The target is a DUF427 domain-containing protein from Actinomycetes.

Target sequence: MAQGHTITIEKSERHVRVVRDGQVLAETDRALVLRETGCPPRYYLPAEDVRLELLTPSDTHTVCPFKGTASYWSLPGAPDLAWAYPDPKPEVAEIKDHLCFYEADVS

Starting nanobody sequence: QVQLQESGGGLVQAGGSLRLSCTTSGFTIRFYSLSWFRQAPGEEREFVGAISIRGSYTYYADSVKGRFTISRDNAKNTFYLQMNSLKTEDTAVYYCAAFKAPDGPFYIEEFYDYWGQGTQVTVSS

Co-folded model of the target and the binder:
């Protein structure tokens, strides 16, 4: 493990809304904000607040040495626009059952 | 077969500019985060900067922040390092690298799947 790498996860009170082509894909006030060394801040949305029925599961999987294996979801014209860690490493267990999108409106 | 090929290296005076290119074959860069590293003689290889899969996030080492810019052209399977205000301490072999993750610890070289062979940049005083 690289020294000096940090991950913090905090509950956010900010409103997070994901809209694409006029359709709300997700909306929540209960996101977790994950801050990680060398990464932008990311908002992880509870899966129950994501309209998963609108998304297509992807065969794409990637491995983060600090968070685990990511699974992805797609839309037409937006491959792999969202991801999650279904079995996150213990240090980031809080993001289990949360999805993250590349683009979200945070207010 | 996956290959990354750097070009654009050379000799330049301090204060000058150079643009490095990294052209890839055997895979499409739109699914990868892309980074530049460099290694000066007798030193360990160090992170220079990275650009995320979607290109919406860039991250730079403090020593080059404000002077270097990474960009990508997914249609040409190529990404770039624009180096401005070059200093003699920027002299190094520059390597491009690619790794598949939505976000990652961009600065950790052990997690990069593919590497170029390097191109020499020499900055004279």
């Amino acid at each position: 493990m690289a020294q000096g790498h940090t991950i913090t996860i905090e509950k956010s009170e900010r409103h997070v809304r994901v809209v694409r082509d006029g359709q709300v894909l997700a909306e929540t006030d209960r996101a977790l904000v994950l801050r990680e060394t060398g990464c932008p801040p990311r908002y992880y949305l509870p899966a129950e607040d994501v309209r998963l029925e609108l998304l297509t599961p992807s065969d794409t999987h990637t491995v983060c040495p600090f968070k685990g294996t990511a699974s992805y979801w797609s839309l037409p014209g937006a491959p792999d626009l969202a991801w999650a860690y279904p079995d996150p490493k213990p240090e980031v267990a809080e993001i289990k059952d949360h999805l993250c999108f590349y683009e979200a409106d945070v207010s | 077969q996956v290959q990354l090929q750097e070009s654009g290296g050379g000799l330049v005076q301090a204060g000058g500019s150079l643009r490095l290119s990294c052209t890839t074959s055997g895979f499409t860069i739109r699914f990868y985060s892309l980074s530049w590293f460099r290694q000066a003689p007798g030193e360990e290889r160090e992170f220079v900067g990275a650009i995320s899969i979607r290109g919406s996030y860039t991250y730079y080492a403090d020593s080059v922040k404000g002077r270097f810019t990474i960009s990508r052209d997914n249609a040409k399977n190529t990404f770039y390092l624009q180096m401005n205000s070059l200093k003699t301490e920027d002299t190094a072999v520059y390597y491009c690298a690619a790794f598949k993750a939505p976000d990652g610890p961009f600065y950790i070289e052990e997690f990069y799947d593919y590497w170029g062979q390097g191109t020499q940049v020499t900055v004279s005083s």

Every structure, gain and loss described here is a computational estimate, not a measurement.

## Step 1: R54S and Y59K

Both mutations lie in the binder's CDR2 loop (numbering is sequential along each chain). Arg54 has no steady partner, while Tyr59 rests against target Gly38. The predicted effect on binding is negative, so the starting design remains the parent sequence. The variant cannot be placed reliably on the target, though losing the Tyr59 ring is a plausible cost.

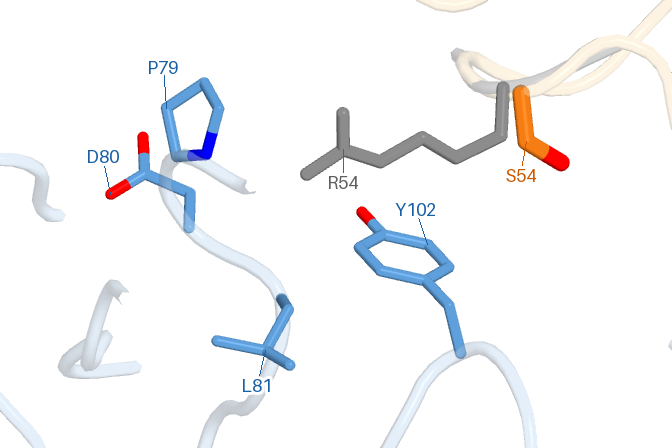
R54S overlaid on the parent's pose, with the old side chain gray, the new one orange, and target Pro79, Asp80 and Tyr102 blue. The close-ups each come from a single predicted structure, whose polar contacts are dashed; the text follows the consensus of the predictions, so the two can differ.

## Step 2: D103K and F106L

In CDR3, Asp103 forms a salt bridge with target Arg42, and Phe106 grazes target Gly38. Modelling indicates impaired binding, with no dependable pose. Lysine may turn the attraction to Arg42 into repulsion.

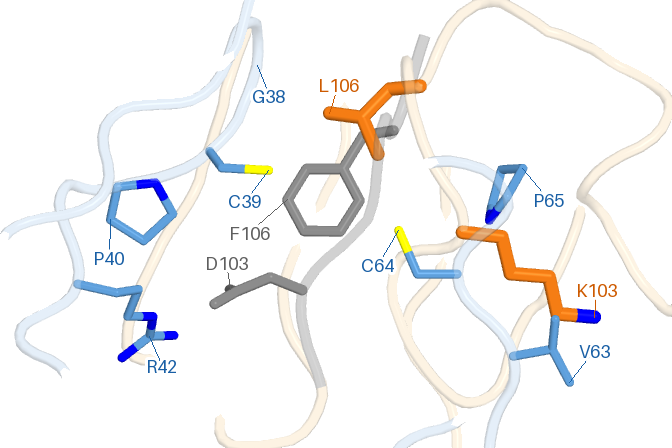
D103K and F106L overlaid on the parent's pose, near target Gly38 and Arg42.

## Step 3: Y57P and P105L

Tyr57 in CDR2 packs against target Cys39 and Pro40, and Pro105 in CDR3 against target His5 and Phe66. The variant shows a computed loss in affinity, and its placement is uncertain. Adding one proline and removing another could reshape both loops.

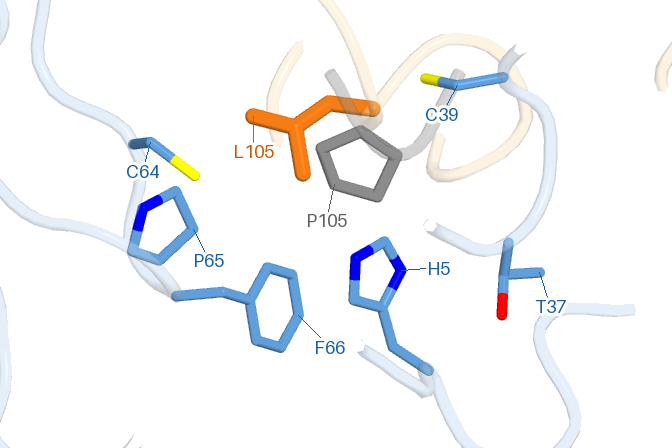
P105L beside target His5, Cys39 and Phe66.

## Step 4: Y57N and Y59A

These CDR2 tyrosines together cover the target loop from Gly38 to Pro40. The variant is predicted to perform worse than the parent sequence. No clear pose emerges, but smaller side chains probably cover this loop less well than flat rings.

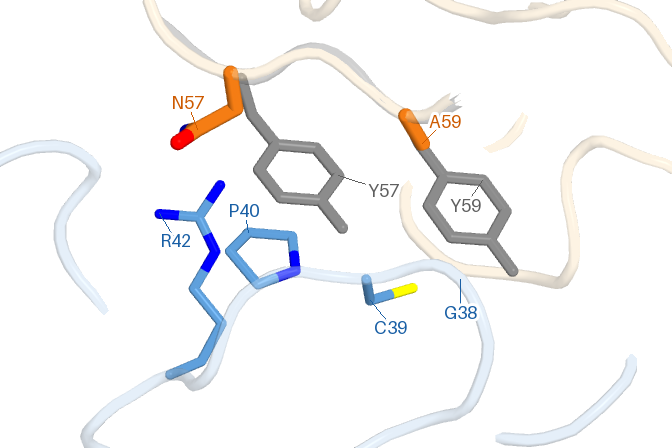
Y57N and Y59A overlaid on the parent's pose, near target Gly38, Cys39 and Pro40.

## Step 5: Y57R and F111K

Binder Tyr57 lies on target Cys39 and Pro40, and Phe111 in CDR3 on target Pro65. Predicted recognition of the target is poorer, with no settled binding mode. Flexible, charged side chains may be poor substitutes for rings that pack against prolines.

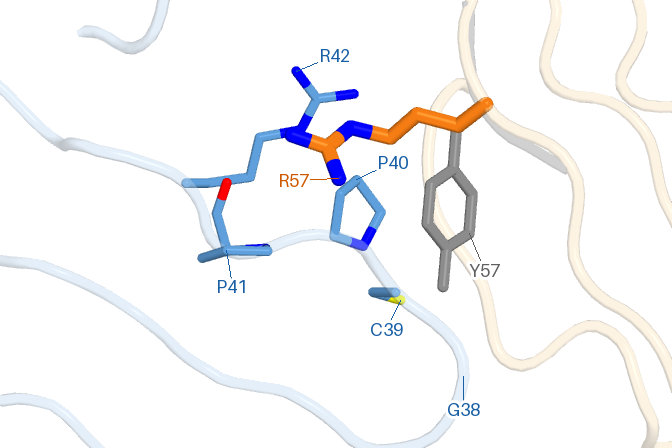
Y57R overlaid on the parent's pose, near target Cys39, Pro40 and Arg42.

## Step 6: Y57T and P102V

Binder Tyr57 contacts target Cys39 and Pro40, while Pro102 in CDR3 sits against target Tyr72 and Trp83. The computed effect on binding is negative. Without a trustworthy pose, lost packing in either loop is only a possible cause.

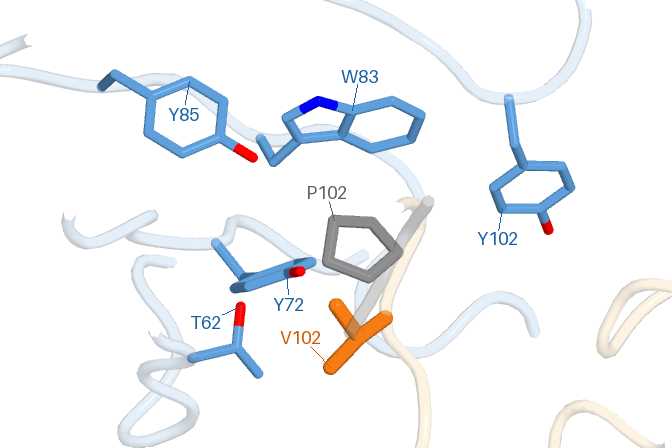
P102V beside target Tyr72 and Trp83.

## Step 7: Y57K and Y107Q

Binder Tyr57 covers target Cys39 and Pro40. Tyr107 in CDR3 touches target Ala2, His5 and Thr37, and hydrogen-bonds to that histidine. The model predicts impaired binding and leaves the placement unresolved. Glutamine can form hydrogen bonds, but probably cannot replace the ring's packing.

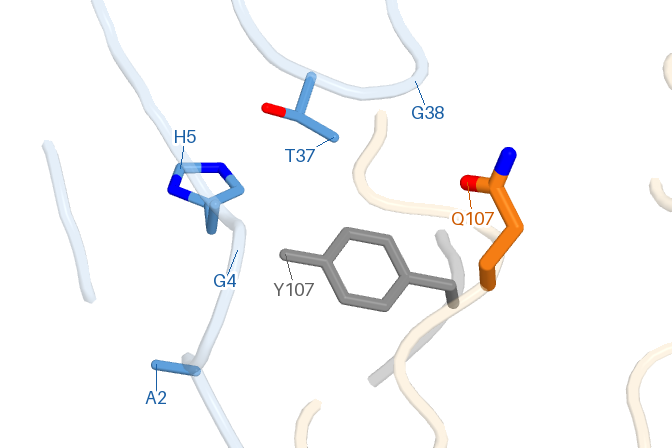
Y107Q beside target Ala2, His5 and Thr37.

## Step 8: Y57N and P105D

Binder Tyr57 meets target Cys39 and Pro40, and binder Pro105 meets target His5 and Phe66. The variant has a predicted loss in affinity and no reliable pose. Burying a charge against Phe66 could add to the cost of removing the tyrosine.

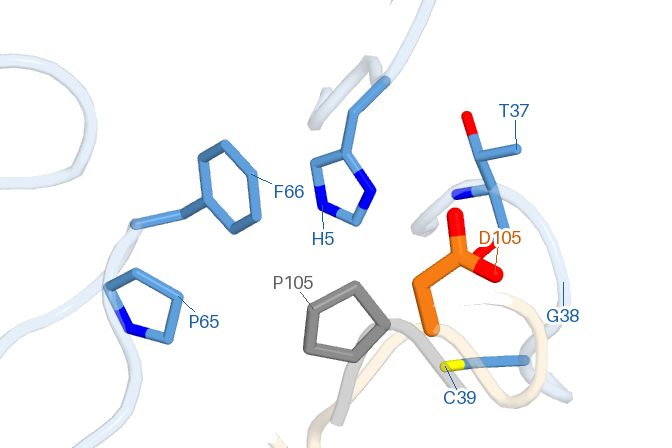
P105D beside target His5 and Phe66.

## Step 9: Y57L and Y59N

The two binder tyrosines line target Gly38, Cys39 and Pro40. This variant is expected to perform worse than the parent sequence. Its contacts are uncertain: a nonpolar leucine may not be enough at position 57, or the loss of Tyr59 may dominate.

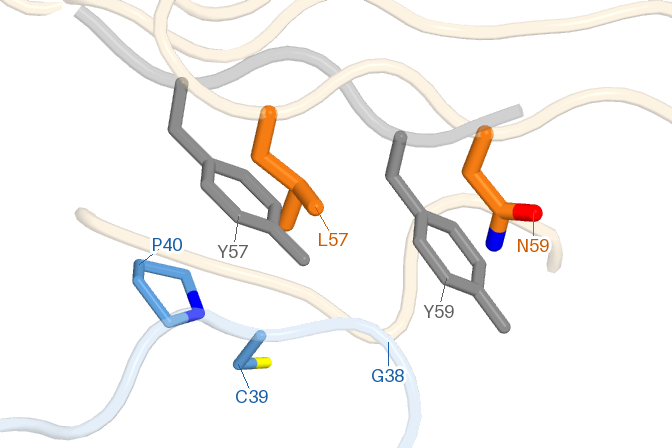
Y57L and Y59N beside target Gly38, Cys39 and Pro40.

## Step 10: Y57S and Y107F

Binder Tyr57 rests on target Cys39 and Pro40, while binder Tyr107 packs against and hydrogen-bonds to target His5. Modelled recognition is poorer, and no convincing complex emerges. The missing ring at 57 or the missing hydroxyl at 107 could be responsible.

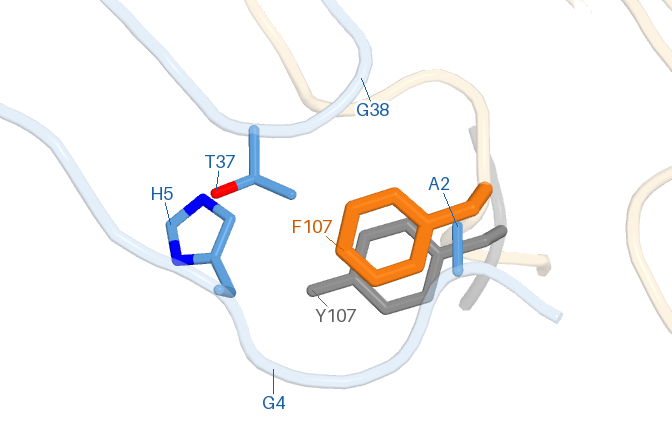
Y107F beside target Ala2, His5 and Thr37.

## Step 11: F31L and G55D

Neither Phe31 in CDR1 nor Gly55 in CDR2 touches the target consistently. The predicted effect on binding is positive, and the variant becomes the parent sequence.

Binder Asp55 forms a salt bridge with target Arg42, and binder Tyr107 gains contact with target Gly38. Leu31 still has no steady partner, so the charge pair is the likelier explanation, although neither mutation is tested alone.

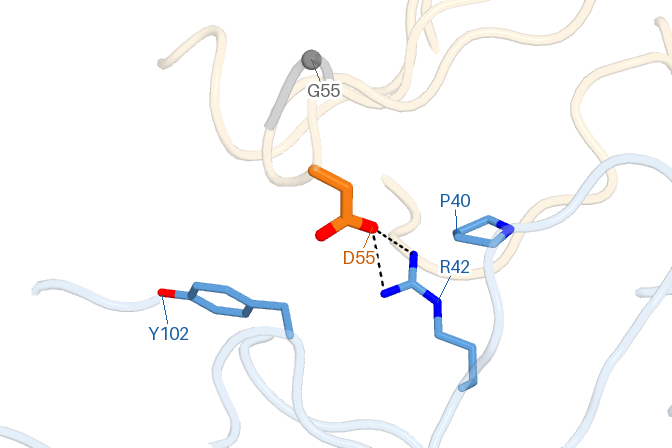
G55D near target Pro40, Arg42 and Tyr102, with the old binder overlaid on the new pose.

## Step 12: D103N and F106L

In the new parent, Asp103 pairs with target Lys67 and hydrogen-bonds to target Trp83 and Tyr85, but lies near the like charge of target Glu36. Binder Phe106 packs against target Gly38 and Pro40, with a backbone hydrogen bond to the glycine. Modelling indicates greatly improved binding, and both mutations are carried forward.

Asn103 hydrogen-bonds to target Tyr72 and Tyr85 and still packs against Trp83, while Leu106 keeps only the backbone bond. A neutral amide plausibly preserves polar contacts without repelling Glu36. F106L also appears in step 2, which hints that position 103 makes the difference, though the parents differ.

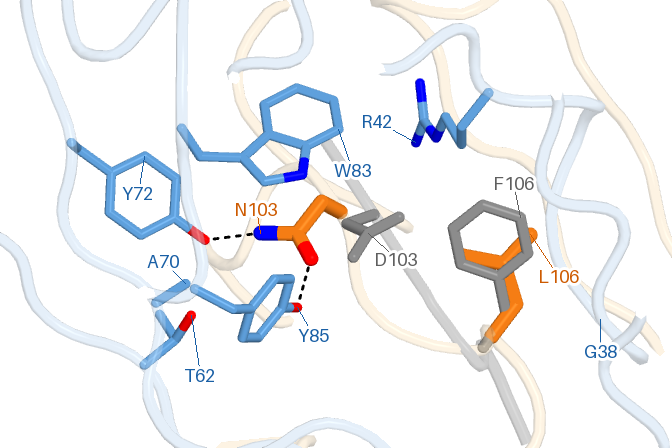
D103N and F106L among target Gly38, Tyr72, Trp83 and Tyr85.

## Step 13: Y57W and P105H

Binder Tyr57 now spans target Gly38 to Pro40 and hydrogen-bonds to the Cys39 backbone. Binder Pro105 nestles among target His5, Glu36, Cys39 and Phe66. The variant shows a computed loss in affinity.

Trp57 shifts toward target Pro41, and His105 touches target Cys64 and Phe66. Hydrogen bonds from binder Asn103 to target Tyr72 and from binder Leu106 to target Gly38 disappear, suggesting that the bulkier residues displace CDR3.

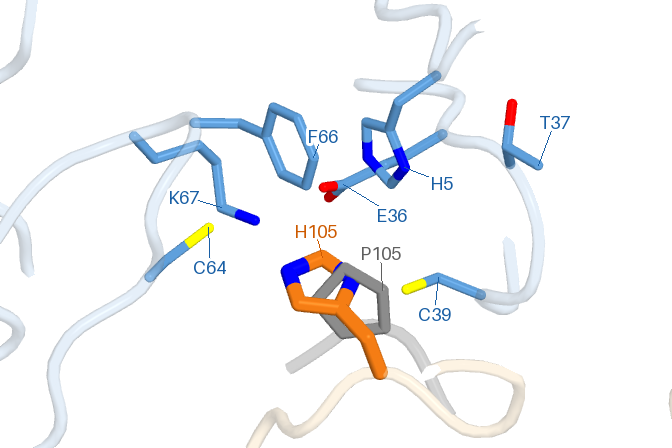
P105H among target His5, Glu36, Cys64 and Phe66.

## Step 14: G104R and I108L

In CDR3, Gly104 brushes target Gly38 and Cys39, and Ile108 lies against target Pro65 and Phe66. The variant is predicted to perform worse than the parent sequence.

Arg104 hydrogen-bonds to the backbone of target Val63, but Leu108 reaches only Phe66. Other contacts shift, with binder Leu31 and Arg54 both releasing target Pro79. The losses seem to outweigh the gains.

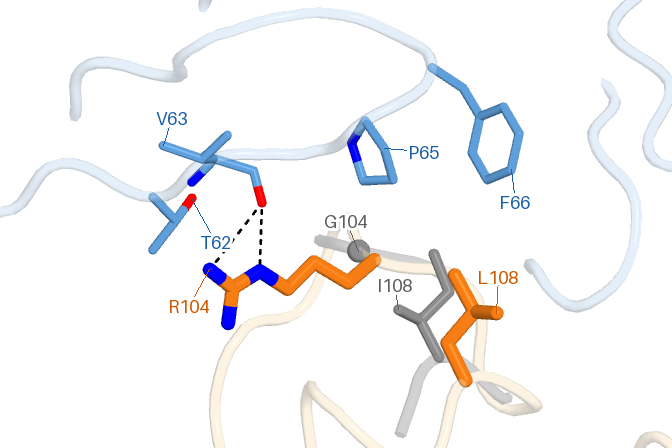
G104R and I108L beside target Val63, Pro65 and Phe66.

## Step 15: P102D and L106D

Binder Pro102 hydrogen-bonds through its backbone to target Arg42 and Tyr102, also packing against that tyrosine. The backbone of binder Leu106 bonds to that of target Gly38. Predicted recognition is far poorer, with no credible pose. The new carboxylates may be costly to bury, and losing proline may loosen CDR3.

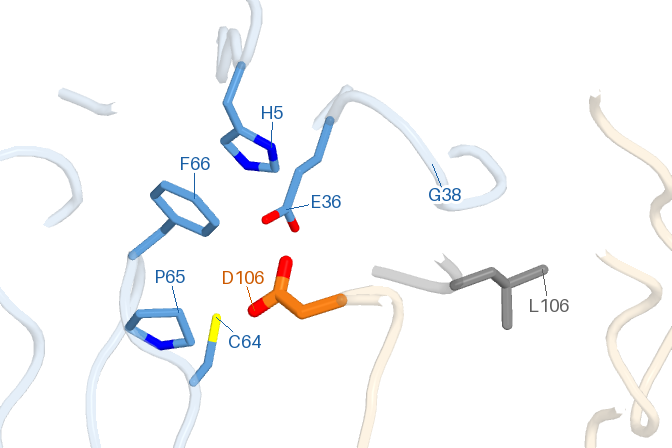
L106D overlaid on the parent's pose, near target His5, Glu36 and Gly38.

## Step 16: R54I and Y57F

Binder Arg54 touches target Tyr102 and hydrogen-bonds to the backbone of target Pro79. Binder Tyr57 covers target Gly38 to Pro40 and bonds to the Cys39 backbone. The computed effect on binding is positive, making this variant the parent sequence.

Ile54 and Phe57 keep the packing and give up those hydrogen bonds. Binder Tyr32 now bonds to the Pro79 backbone, while binder Tyr59 and Phe99 reach target Thr37 and Thr62, respectively. Nonpolar packing appears sufficient at both mutated positions.

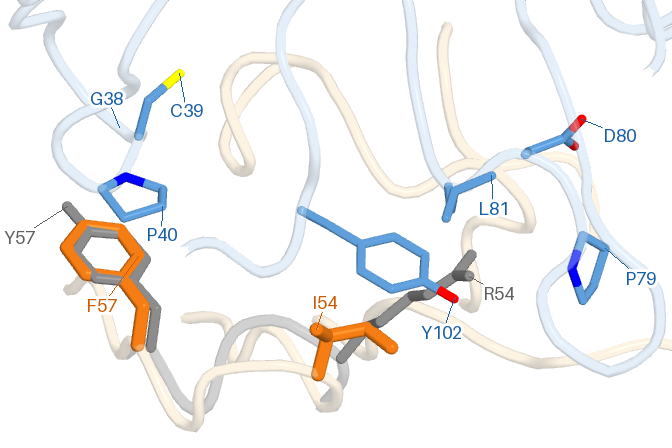
R54I and Y57F beside target Gly38, Cys39, Pro40, Pro79 and Tyr102.

## Step 17: R30S and Y107F

Arg30 in CDR1 only skims target Pro79. Binder Tyr107 contacts target Met1, His5 and Thr37, with a hydrogen bond to the histidine. The model predicts severely impaired binding.

Ser30 has no steady partner, and Phe107 leaves His5 to lie on target Thr37 and Gly38. Binder Pro102 also loses target Tyr72 and Asp80. The tyrosine hydroxyl probably matters, consistent with step 10, although Y107F is never tested alone.

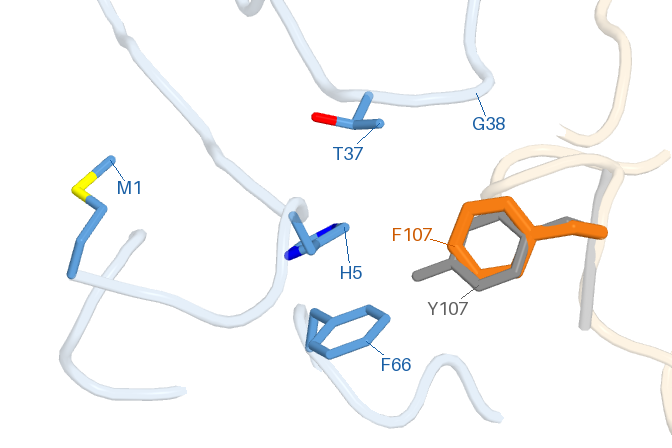
Y107F beside target Met1, His5, Thr37 and Gly38.

## Step 18: Y32M and Y59S

Tyr32 in CDR1 hydrogen-bonds to the backbone of target Pro79, and Tyr59 in CDR2 covers target Thr37 and Gly38. The variant shows a large predicted loss in affinity.

Met32 packs against target Tyr102 instead, and Ser59 scarcely reaches Gly38. The salt bridge from binder Asp55 to target Arg42 also breaks, so one or both tyrosines may help seat the neighbouring residues.

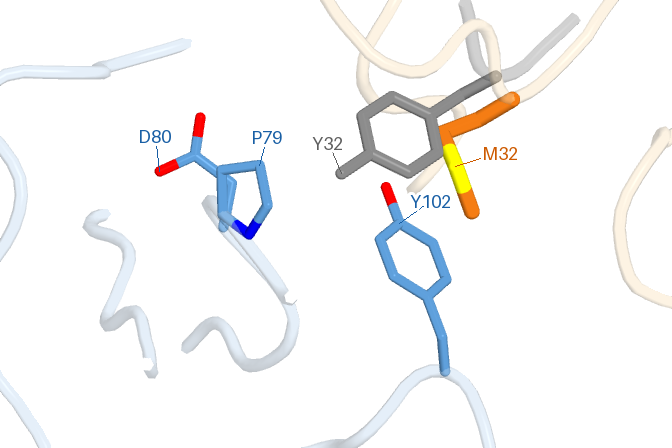
Y32M beside target Pro79, Asp80 and Tyr102.

## What the predictions favor

The best design is the step 16 variant, which carries F31L, R54I, G55D, Y57F, D103N and F106L. It is predicted to bind far better than the starting design, with a confidently modelled interface.

Final sequence: QVQLQESGGGLVQAGGSLRLSCTTSGFTIRLYSLSWFRQAPGEEREFVGAISIIDSFTYYADSVKGRFTISRDNAKNTFYLQMNSLKTEDTAVYYCAAFKAPNGPLYIEEFYDYWGQGTQVTVSS

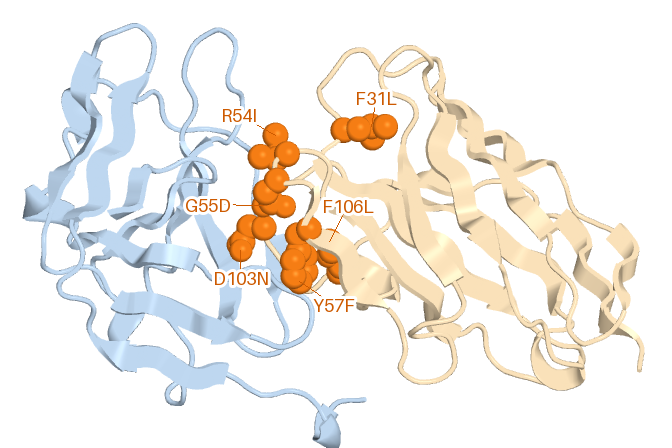
The final complex, with the target pale blue, the binder pale orange, and side chains that differ from the start as orange spheres.

Because the mutations come in pairs, preferences at single positions are inferences. In CDR2, the predictions favor an acidic residue at 55 facing target Arg42 and a nonpolar one at 54 against target Tyr102. Phenylalanine at 57 and tyrosine at 59 suit the target loop from Thr37 to Pro40. In CDR1, tyrosine at 32 supplies a hydrogen bond to the target backbone.

In CDR3, they favor proline at 102 and a neutral amide at 103 against target Tyr72 and Trp83, followed by compact glycine and proline at 104 and 105. Binder position 106 bonds through its backbone, Tyr107 offers its hydroxyl to target His5, and the hydrophobic binder residues Ile108 and Phe111 cover target Val63 to Phe66.

The predictions disfavor charged replacements from 102 to 106, nonaromatic residues at 57 and 59, added bulk at 57 and 105 together, and loss of the hydroxyl at 107.